A binder for the HTH cro/C1-type domain-containing protein from Nitrosomonas faces a chemically mixed site. Leucines, a methionine and a phenylalanine lie among arginines, small polar side chains and exposed backbone groups, so the binder must cover nonpolar surface without stranding the polar groups beside it.

The target sequence is: MLTEYGRLIRESRLEIGETLMSMATHMKENLSYLSGIETGRIAADDLVITKTHKFFLLRGLNLDIDLMLRLAKKKNDTFKDSLLFKR

The starting design, a 79-residue minibinder with three helices, is: SSSEEVDEELEKLAKKYFKEFKSADSADSEEKIKKELVKEAKRLAKRNAKDDEEAEKLFYMYLDAIWLLFEDYAFLESQ

Here is the predicted structure of the unmutated complex.
């Protein structure tokens, strides 16, 4: 299950035609780090949120940075099981 | 191995098993494919972890990354 922040980011990257891997490559971030942010296993800090906003902006999608910050700061339940095992 | 090597391996696993899932023609075939994928993700996690606690964390993160890539591939193919 994705967090609200994770859902926003996944929907946005798919809108511009990017996989999680191509996004990770462009941002110079680890694939598992970005997947952890989308699933809520890793908290997104202000630095990665800013890098993420810049990634989308350079590709023509101006996400609402205040919305990104609000969603990233919401408390989420910690998931111990993989999405694969749940679905 | 480097973090870039792990990412490349995760991408290779995601592409390989996505194709196998698409070709699967039974629930037994799908379950076998899942078991094989779990084994590969566990091996990768153990190789890159310093202890059992970290290996468990990496294992779930690797499976999530692979599954998100599956969903990416499925969505983008439908465009």
């Amino acid at each position: 299950m994705l967090t609200e922040y994770g859902r926003l980011i996944r929907e946005s990257r798919l809108e511009i035609g990017e996989t999680l891997m191509s996004m990770a490559t462009h941002m110079k971030e680890n694939l598992s780090y970005l997947s952890g942010i989308e699933t809520g296993r890793i908290a997104a800090d202000d630095l990665v949120i800013t890098k993420t906003h810049k990634f989308f902006l350079l590709r023509g999608l101006n996400l609402d940075i205040d919305l990104m910050l609000r969603l990233a700061k919401k408390k989420n339940d910690t998931f111990k099981d993989s999405l694969l095992f749940k679905r | 191995s480097s973090s870039e090597e792990v990412d490349e391996e995760l991408e290779k696993l995601a592409k390989k098993y996505f194709k196998e899932f698409k070709s699967a023609d039974s629930a037994d075939s799908e379950e076998k494919i899942k078991k094989e994928l779990v084994k590969e993700a566990k091996r990768l996690a153990k190789r890159n972890a310093k202890d059992d606690e970290e290996a468990e964390k990496l294992f779930y993160m690797y499976l999530d990354a692979i599954w998100l890539l599956f969903e990416d591939y499925a969505f983008l193919e439908s465009q």

Binder helix 3 forms most of the interface, with help from helix 1 and a little from helix 2. Each variant is compared with the reference, the best design so far. All structures and binding effects here are computed, and only experiments could confirm them.

## Variant E71N

Binder E71, in helix 3, forms a salt bridge with target R10. With asparagine in its place, predicted binding is essentially unchanged. A backbone hydrogen bond to R10 replaces the salt bridge, suggesting that this charge pair is dispensable. The starting design remains the reference.

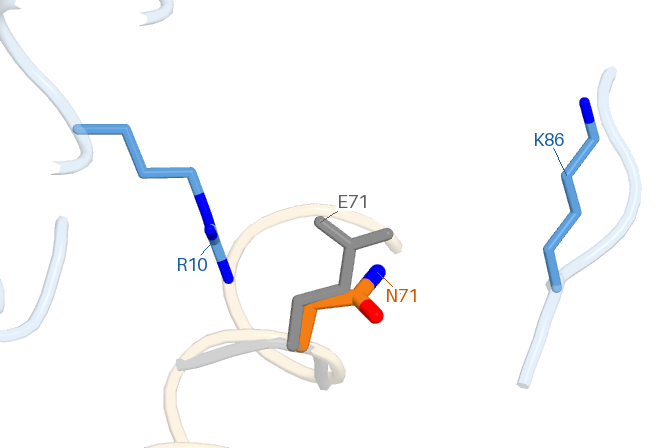
E71N is shown with target R10 and K86, with the old side chain gray, the new one orange and target residues blue. Each close-up shows one of several predicted models, with close polar atoms joined by dashes; some don't hold up in repeat predictions, and the text doesn't count them.

## Variant F75Y

This mutation adds a hydroxyl to a helix 3 ring that rests on target L14. Predicted binding stays about the same, and F75 is retained. Tyrosine also lies against L14, so the shared ring probably does the work.

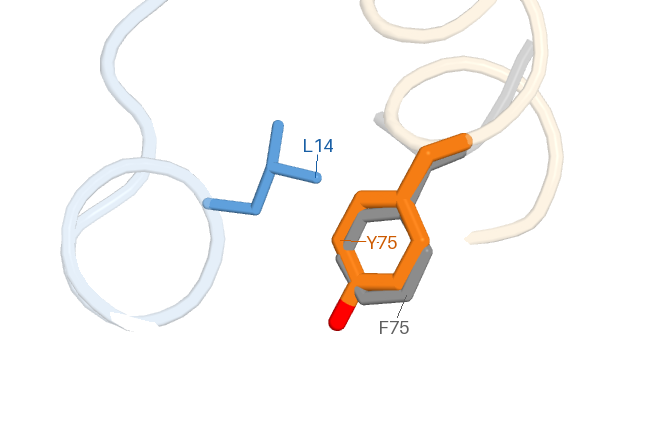
F75Y is shown beside target L14.

## Variant Y73A

Binder Y73 leans from helix 3 onto target T19. Trimming it to alanine greatly reduces predicted binding, so tyrosine stays. A73 makes no lasting target contact, and nearby packing shifts, with binder L69 leaving target L20. The ring may both cover T19 and help seat the helix.

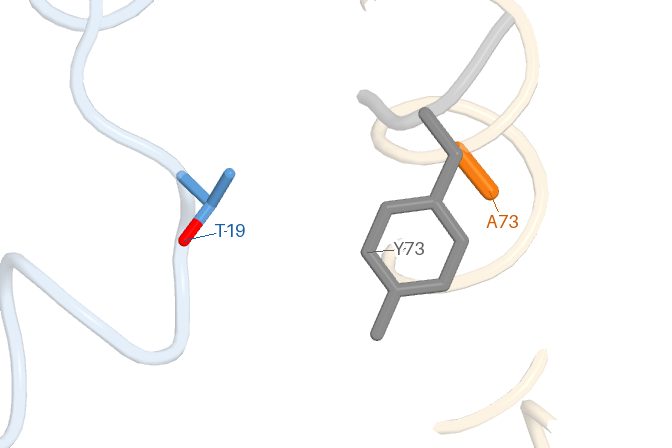
Y73A is shown beside target T19.

## Variant M61W

Tryptophan replaces binder M61, a helix 3 residue touching target S32. Predicted binding is sharply reduced, and the mutation is discarded. W61 keeps S32 and reaches target I42, while binder Y60 loses target D81. These contacts do not readily explain so large a drop, though the rigid ring may fit poorly.

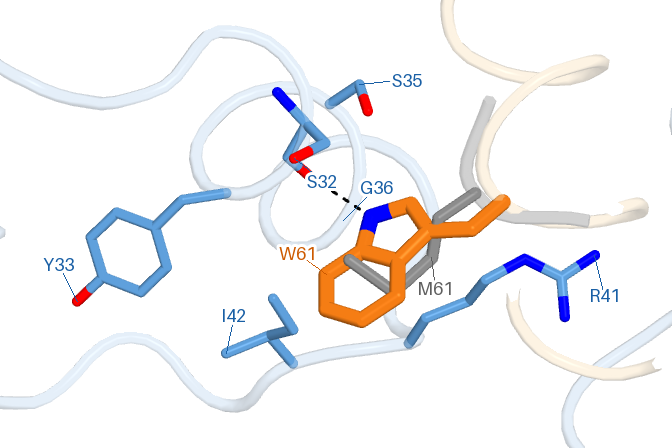
M61W is shown among target S32, Y33, S35, G36, R41 and I42.

## Variant D7E

In helix 1, binder D7 touches target M21, N30 and L31 and hydrogen-bonds to the L31 backbone. Lengthening it to glutamate reduces predicted binding, so aspartate stays. E7 preserves the hydrogen bond but loses M21, and binder D64 loses its bond to target S82. Since the charge is the same, the extra length probably disturbs the fit.

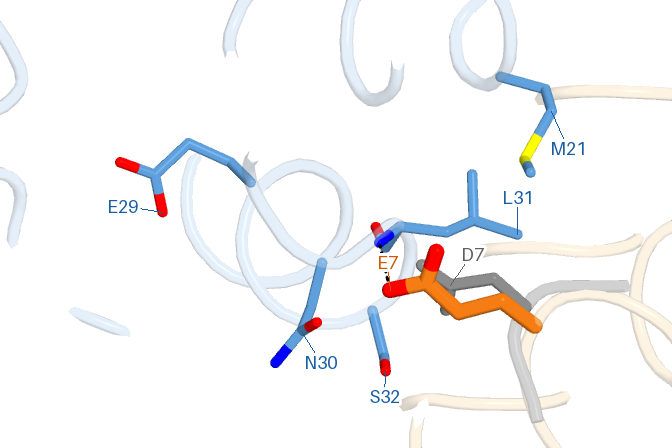
D7E is shown with target M21, E29, N30, L31 and S32.

## Variant A74V

Binder A74 lies in helix 3 without steady target contact. Valine leaves predicted binding effectively unchanged and is not adopted. It also fails to engage the target, which likely explains the indifference.

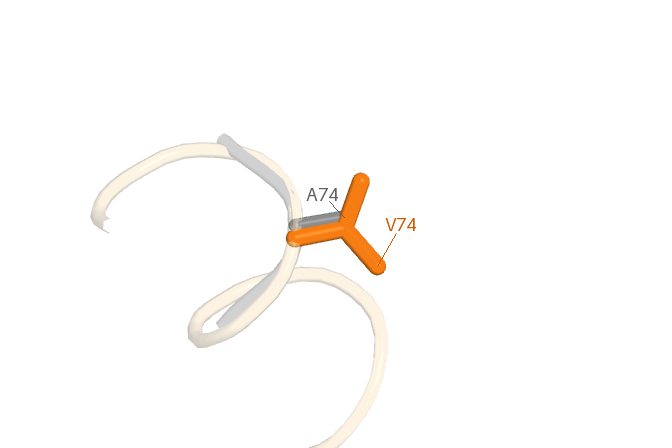
A74V is shown with no target residue near enough to draw.

## Variant D72E

Binder D72, in helix 3, forms salt bridges with target R10 and R13, touches target L14 and T19, and hydrogen-bonds to the target's L20 backbone. With glutamate, predicted binding is greatly reduced, and the reference stands. E72 holds R13 and the backbone bond but loses R10 and L14. The shorter aspartate seems to place its carboxylate where all these partners are satisfied together.

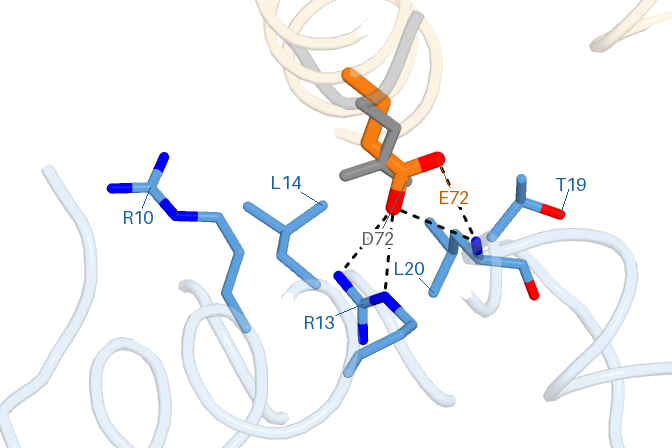
D72E is shown with target R10, R13, L14, T19 and L20.

## Variant L76F

Near the end of helix 3, binder L76 contacts target L14 and G17. Phenylalanine improves predicted binding, and this variant becomes the reference. The ring keeps those partners and extends over target E18 and T19. Glycine has no side chain, so this loop plausibly suits a flat ring. Binder Y73 now loses target T19, suggesting that this contact is not essential once F76 is present.

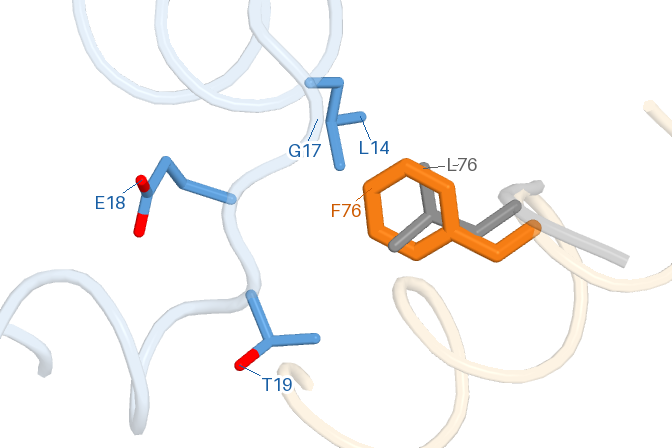
L76F is shown with target L14, G17, E18 and T19.

## Variant Y60F

In the reference, binder Y60 in helix 3 lies against target D81 and S82. Removing its hydroxyl leaves predicted binding about the same, and tyrosine is retained. F60 touches these residues and target K80, so the ring appears sufficient.

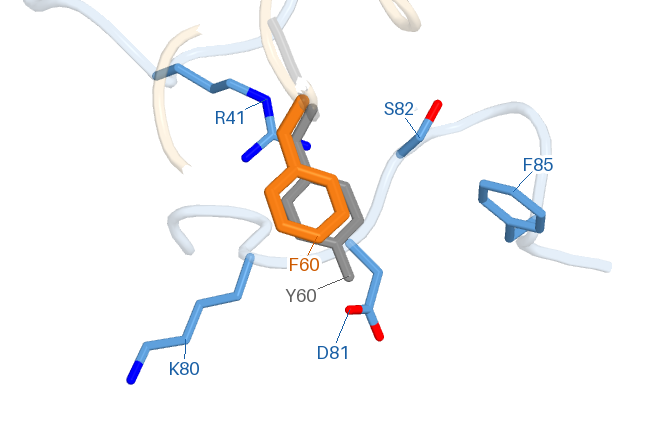
Y60F is shown with target R41, K80, D81, S82 and F85.

## Variant L69Y

Binder L69, in helix 3, only grazes target L20, M21 and L31. When it becomes tyrosine, predicted binding is greatly reduced, so leucine stays. Y69 finds no steady contact, and binder D7 loses target M21. A loosely contacting side chain does not necessarily leave room for a larger one, and here the ring may not fit.

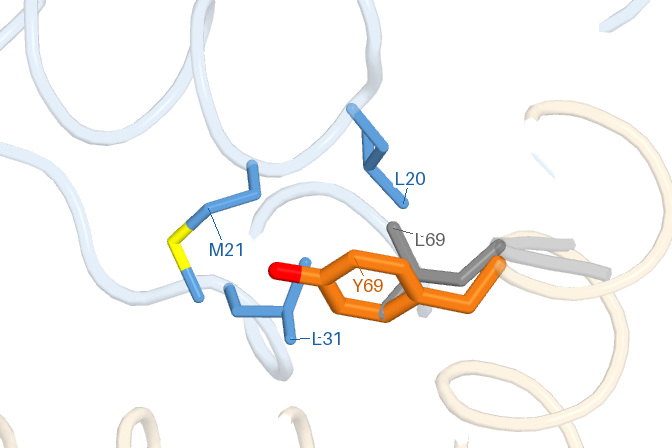
L69Y is shown with target L20, M21 and L31.

## Variant L68I

Binder L68 projects from helix 3 toward target L20, S35 and L83. Its isomer isoleucine leaves predicted binding nearly unchanged and is not carried forward. I68 keeps L20 and S35 while giving up L83, suggesting some tolerance of shape among nonpolar side chains.

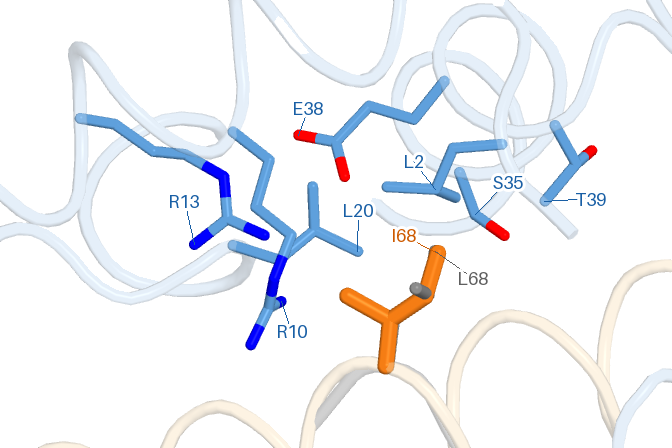
L68I is shown among target residues including L20, S35, E38 and T39.

## Variant S2Y

Binder S2, in the N-terminal loop, has no lasting target contact. With tyrosine, predicted binding is improved, making S2Y/L76F the reference. Y2 lies along target K28, E29 and N30, while binder S1 and S3 gain backbone hydrogen bonds to N30 in place of the earlier S3 bond. The ring probably helps settle a flexible terminus against this target loop.

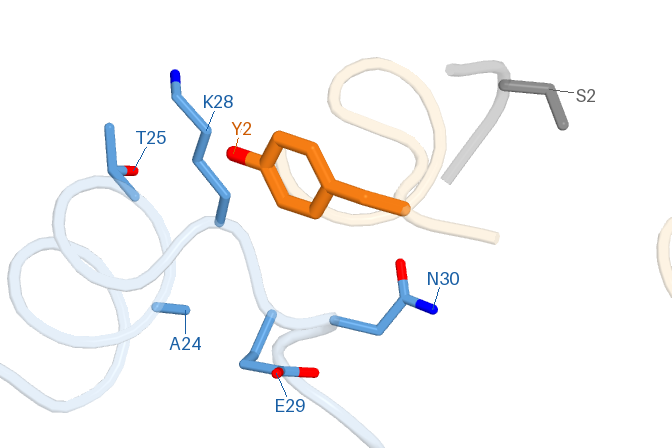
S2Y is shown with target A24, T25, K28, E29 and N30, with the old binder superimposed on the new pose.

## Variant L69Y with Y2 present

L69Y is now made in the new reference, where binder L69 rests on target M21. Predicted binding is again greatly reduced, and the mutation is dropped. Y69 touches M21 this time, but binder Y2 shifts from target K28 and E29 to Y33 and I42. Such distant changes suggest that the added bulk alters how the binder sits.

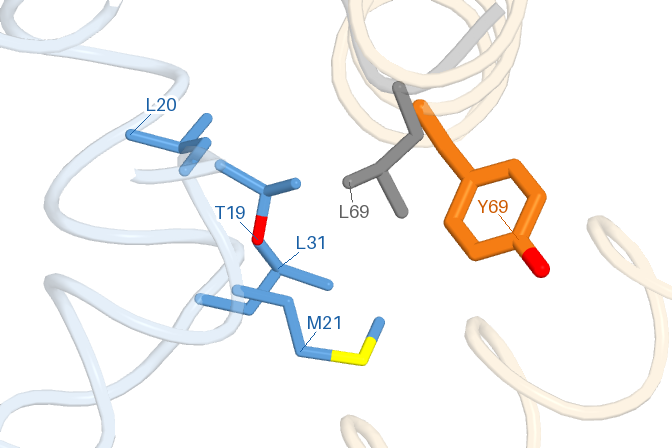
L69Y is shown with target T19, L20, M21 and L31.

## Variant D7F

Phenylalanine replaces binder D7, which still touches target M21, N30 and L31 and bonds to the L31 backbone. A large reduction in predicted binding follows, so aspartate stays. F7 touches the same residues but cannot form the hydrogen bond. Together with D7E, this suggests that the position needs both a hydrogen-bond acceptor and a short reach.

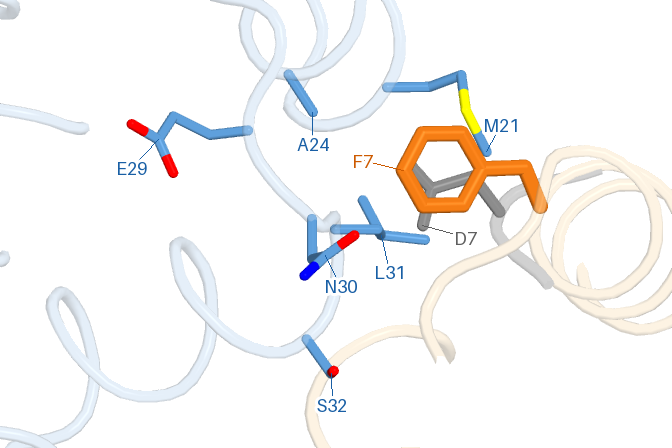
D7F is shown among target residues including M21, N30 and L31.

## Variant D64L

Binder D64, in helix 3, pairs with target R41, touches target T39 and L83, and hydrogen-bonds to target S82 and the L83 backbone. Leucine reduces predicted binding and is not kept. L64 merely rests against R41. Although roughly similar in shape, it offers neither charge nor hydrogen bonds, probably leaving these polar groups poorly satisfied.

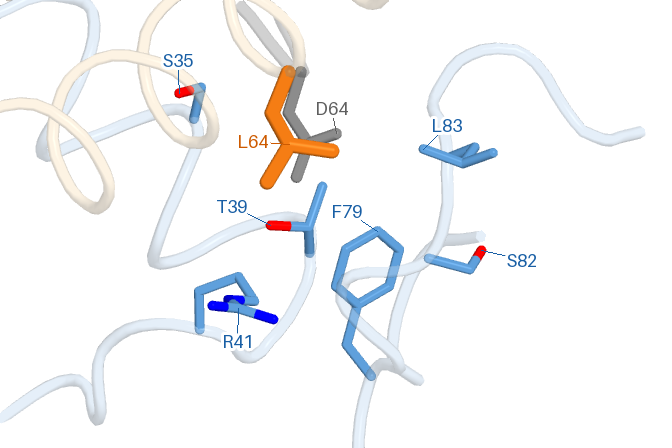
D64L is shown among target residues including T39, R41, S82 and L83.

## Variant F76T

The ring of binder F76 covers target L14, G17, E18 and T19. With threonine, predicted binding is strongly reduced, so phenylalanine remains. T76 only brushes T19. The order of threonine, leucine and phenylalanine suggests that this position rewards broad nonpolar coverage.

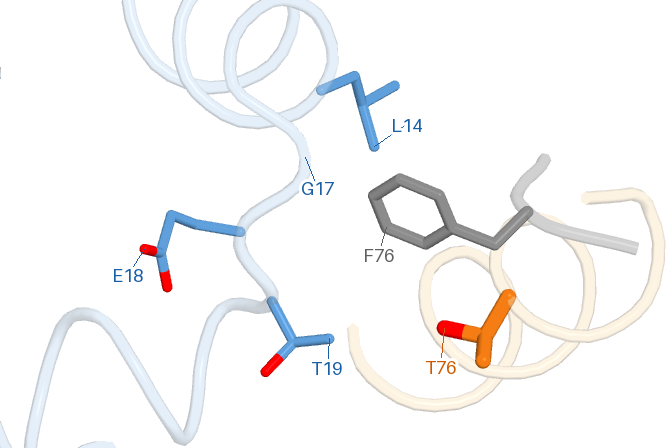
F76T is shown with target L14, G17, E18 and T19.

## Variant L68E

This mutation puts a charge where binder L68 meets target L20, S35 and L83. Predicted binding is reduced, and leucine is retained. E68 gains a salt bridge with target R13 and a hydrogen bond to S35, but sits close to target E38. Isoleucine also lost L83 without penalty, so charge repulsion and the cost of removing water from a carboxylate are likelier causes.

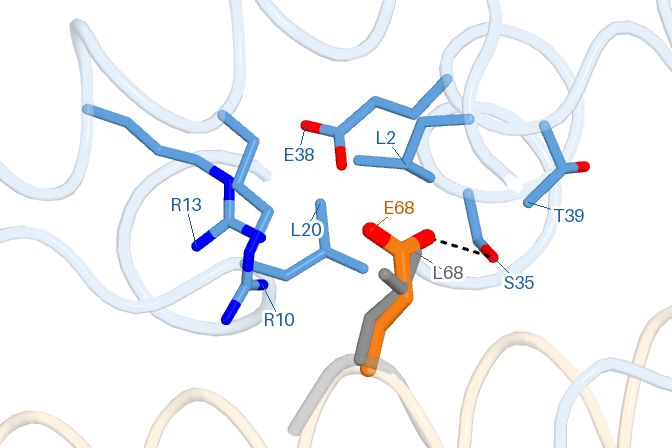
L68E is shown among target residues including R13, L20, S35 and E38.

## Variant Y60K

Binder Y60 now contacts target R41, K80, D81 and S82. Substituting lysine reduces predicted binding, and the reference stands. K60 trades that packing for a hydrogen bond to the K80 backbone. Since phenylalanine is tolerated, loss of the ring is the probable cause.

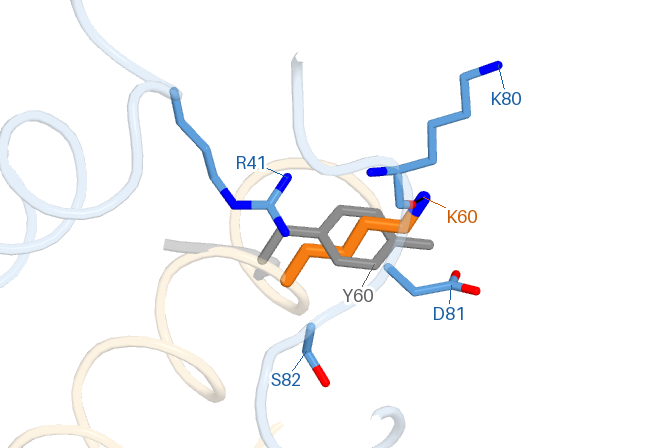
Y60K is shown with target R41, K80, D81 and S82.

## What the target wants

The best design is S2Y/L76F, whose predicted binding is greatly improved over the start and whose interface is modelled with confidence.

Its sequence is: SYSEEVDEELEKLAKKYFKEFKSADSADSEEKIKKELVKEAKRLAKRNAKDDEEAEKLFYMYLDAIWLLFEDYAFFESQ

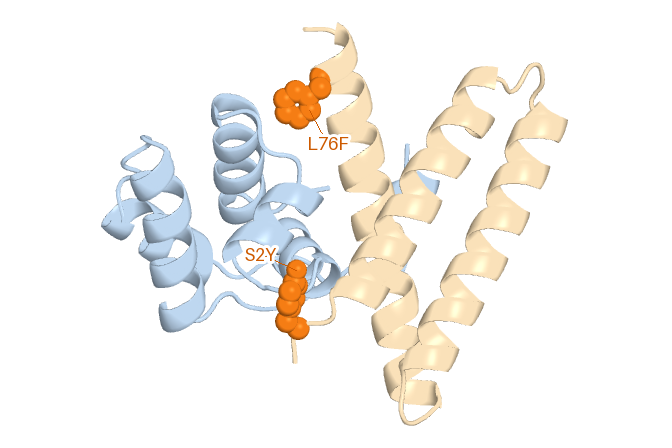
The final complex is shown with the target pale blue, the binder pale orange and the side chains changed by S2Y/L76F as orange spheres.

The predictions favor aspartates where the target offers polar partners: binder D7 at the target's L31 backbone, binder D64 at target R41, S82 and L83, and binder D72 at target R10, R13 and the L20 backbone. Length matters as well as charge, since glutamate is a poor substitute at binder positions 7 and 72.

They also favor aromatic rings against the target's loops: binder Y2 along target K28 to N30, binder F76 over target G17 to T19, and tyrosine or phenylalanine at binder position 60 beside target K80 to S82. Binder position 68 suits leucine or isoleucine, and binder Y73 is worth keeping, although it was tested only before L76F. Binder positions 71, 74 and 75 tolerate the modest changes tried.

On the binder, the predictions disfavor bulky rings in place of M61 or L69, nonpolar replacements for D7 or D64, a small side chain at position 76, lysine at position 60, and a negative charge at position 68 next to target E38.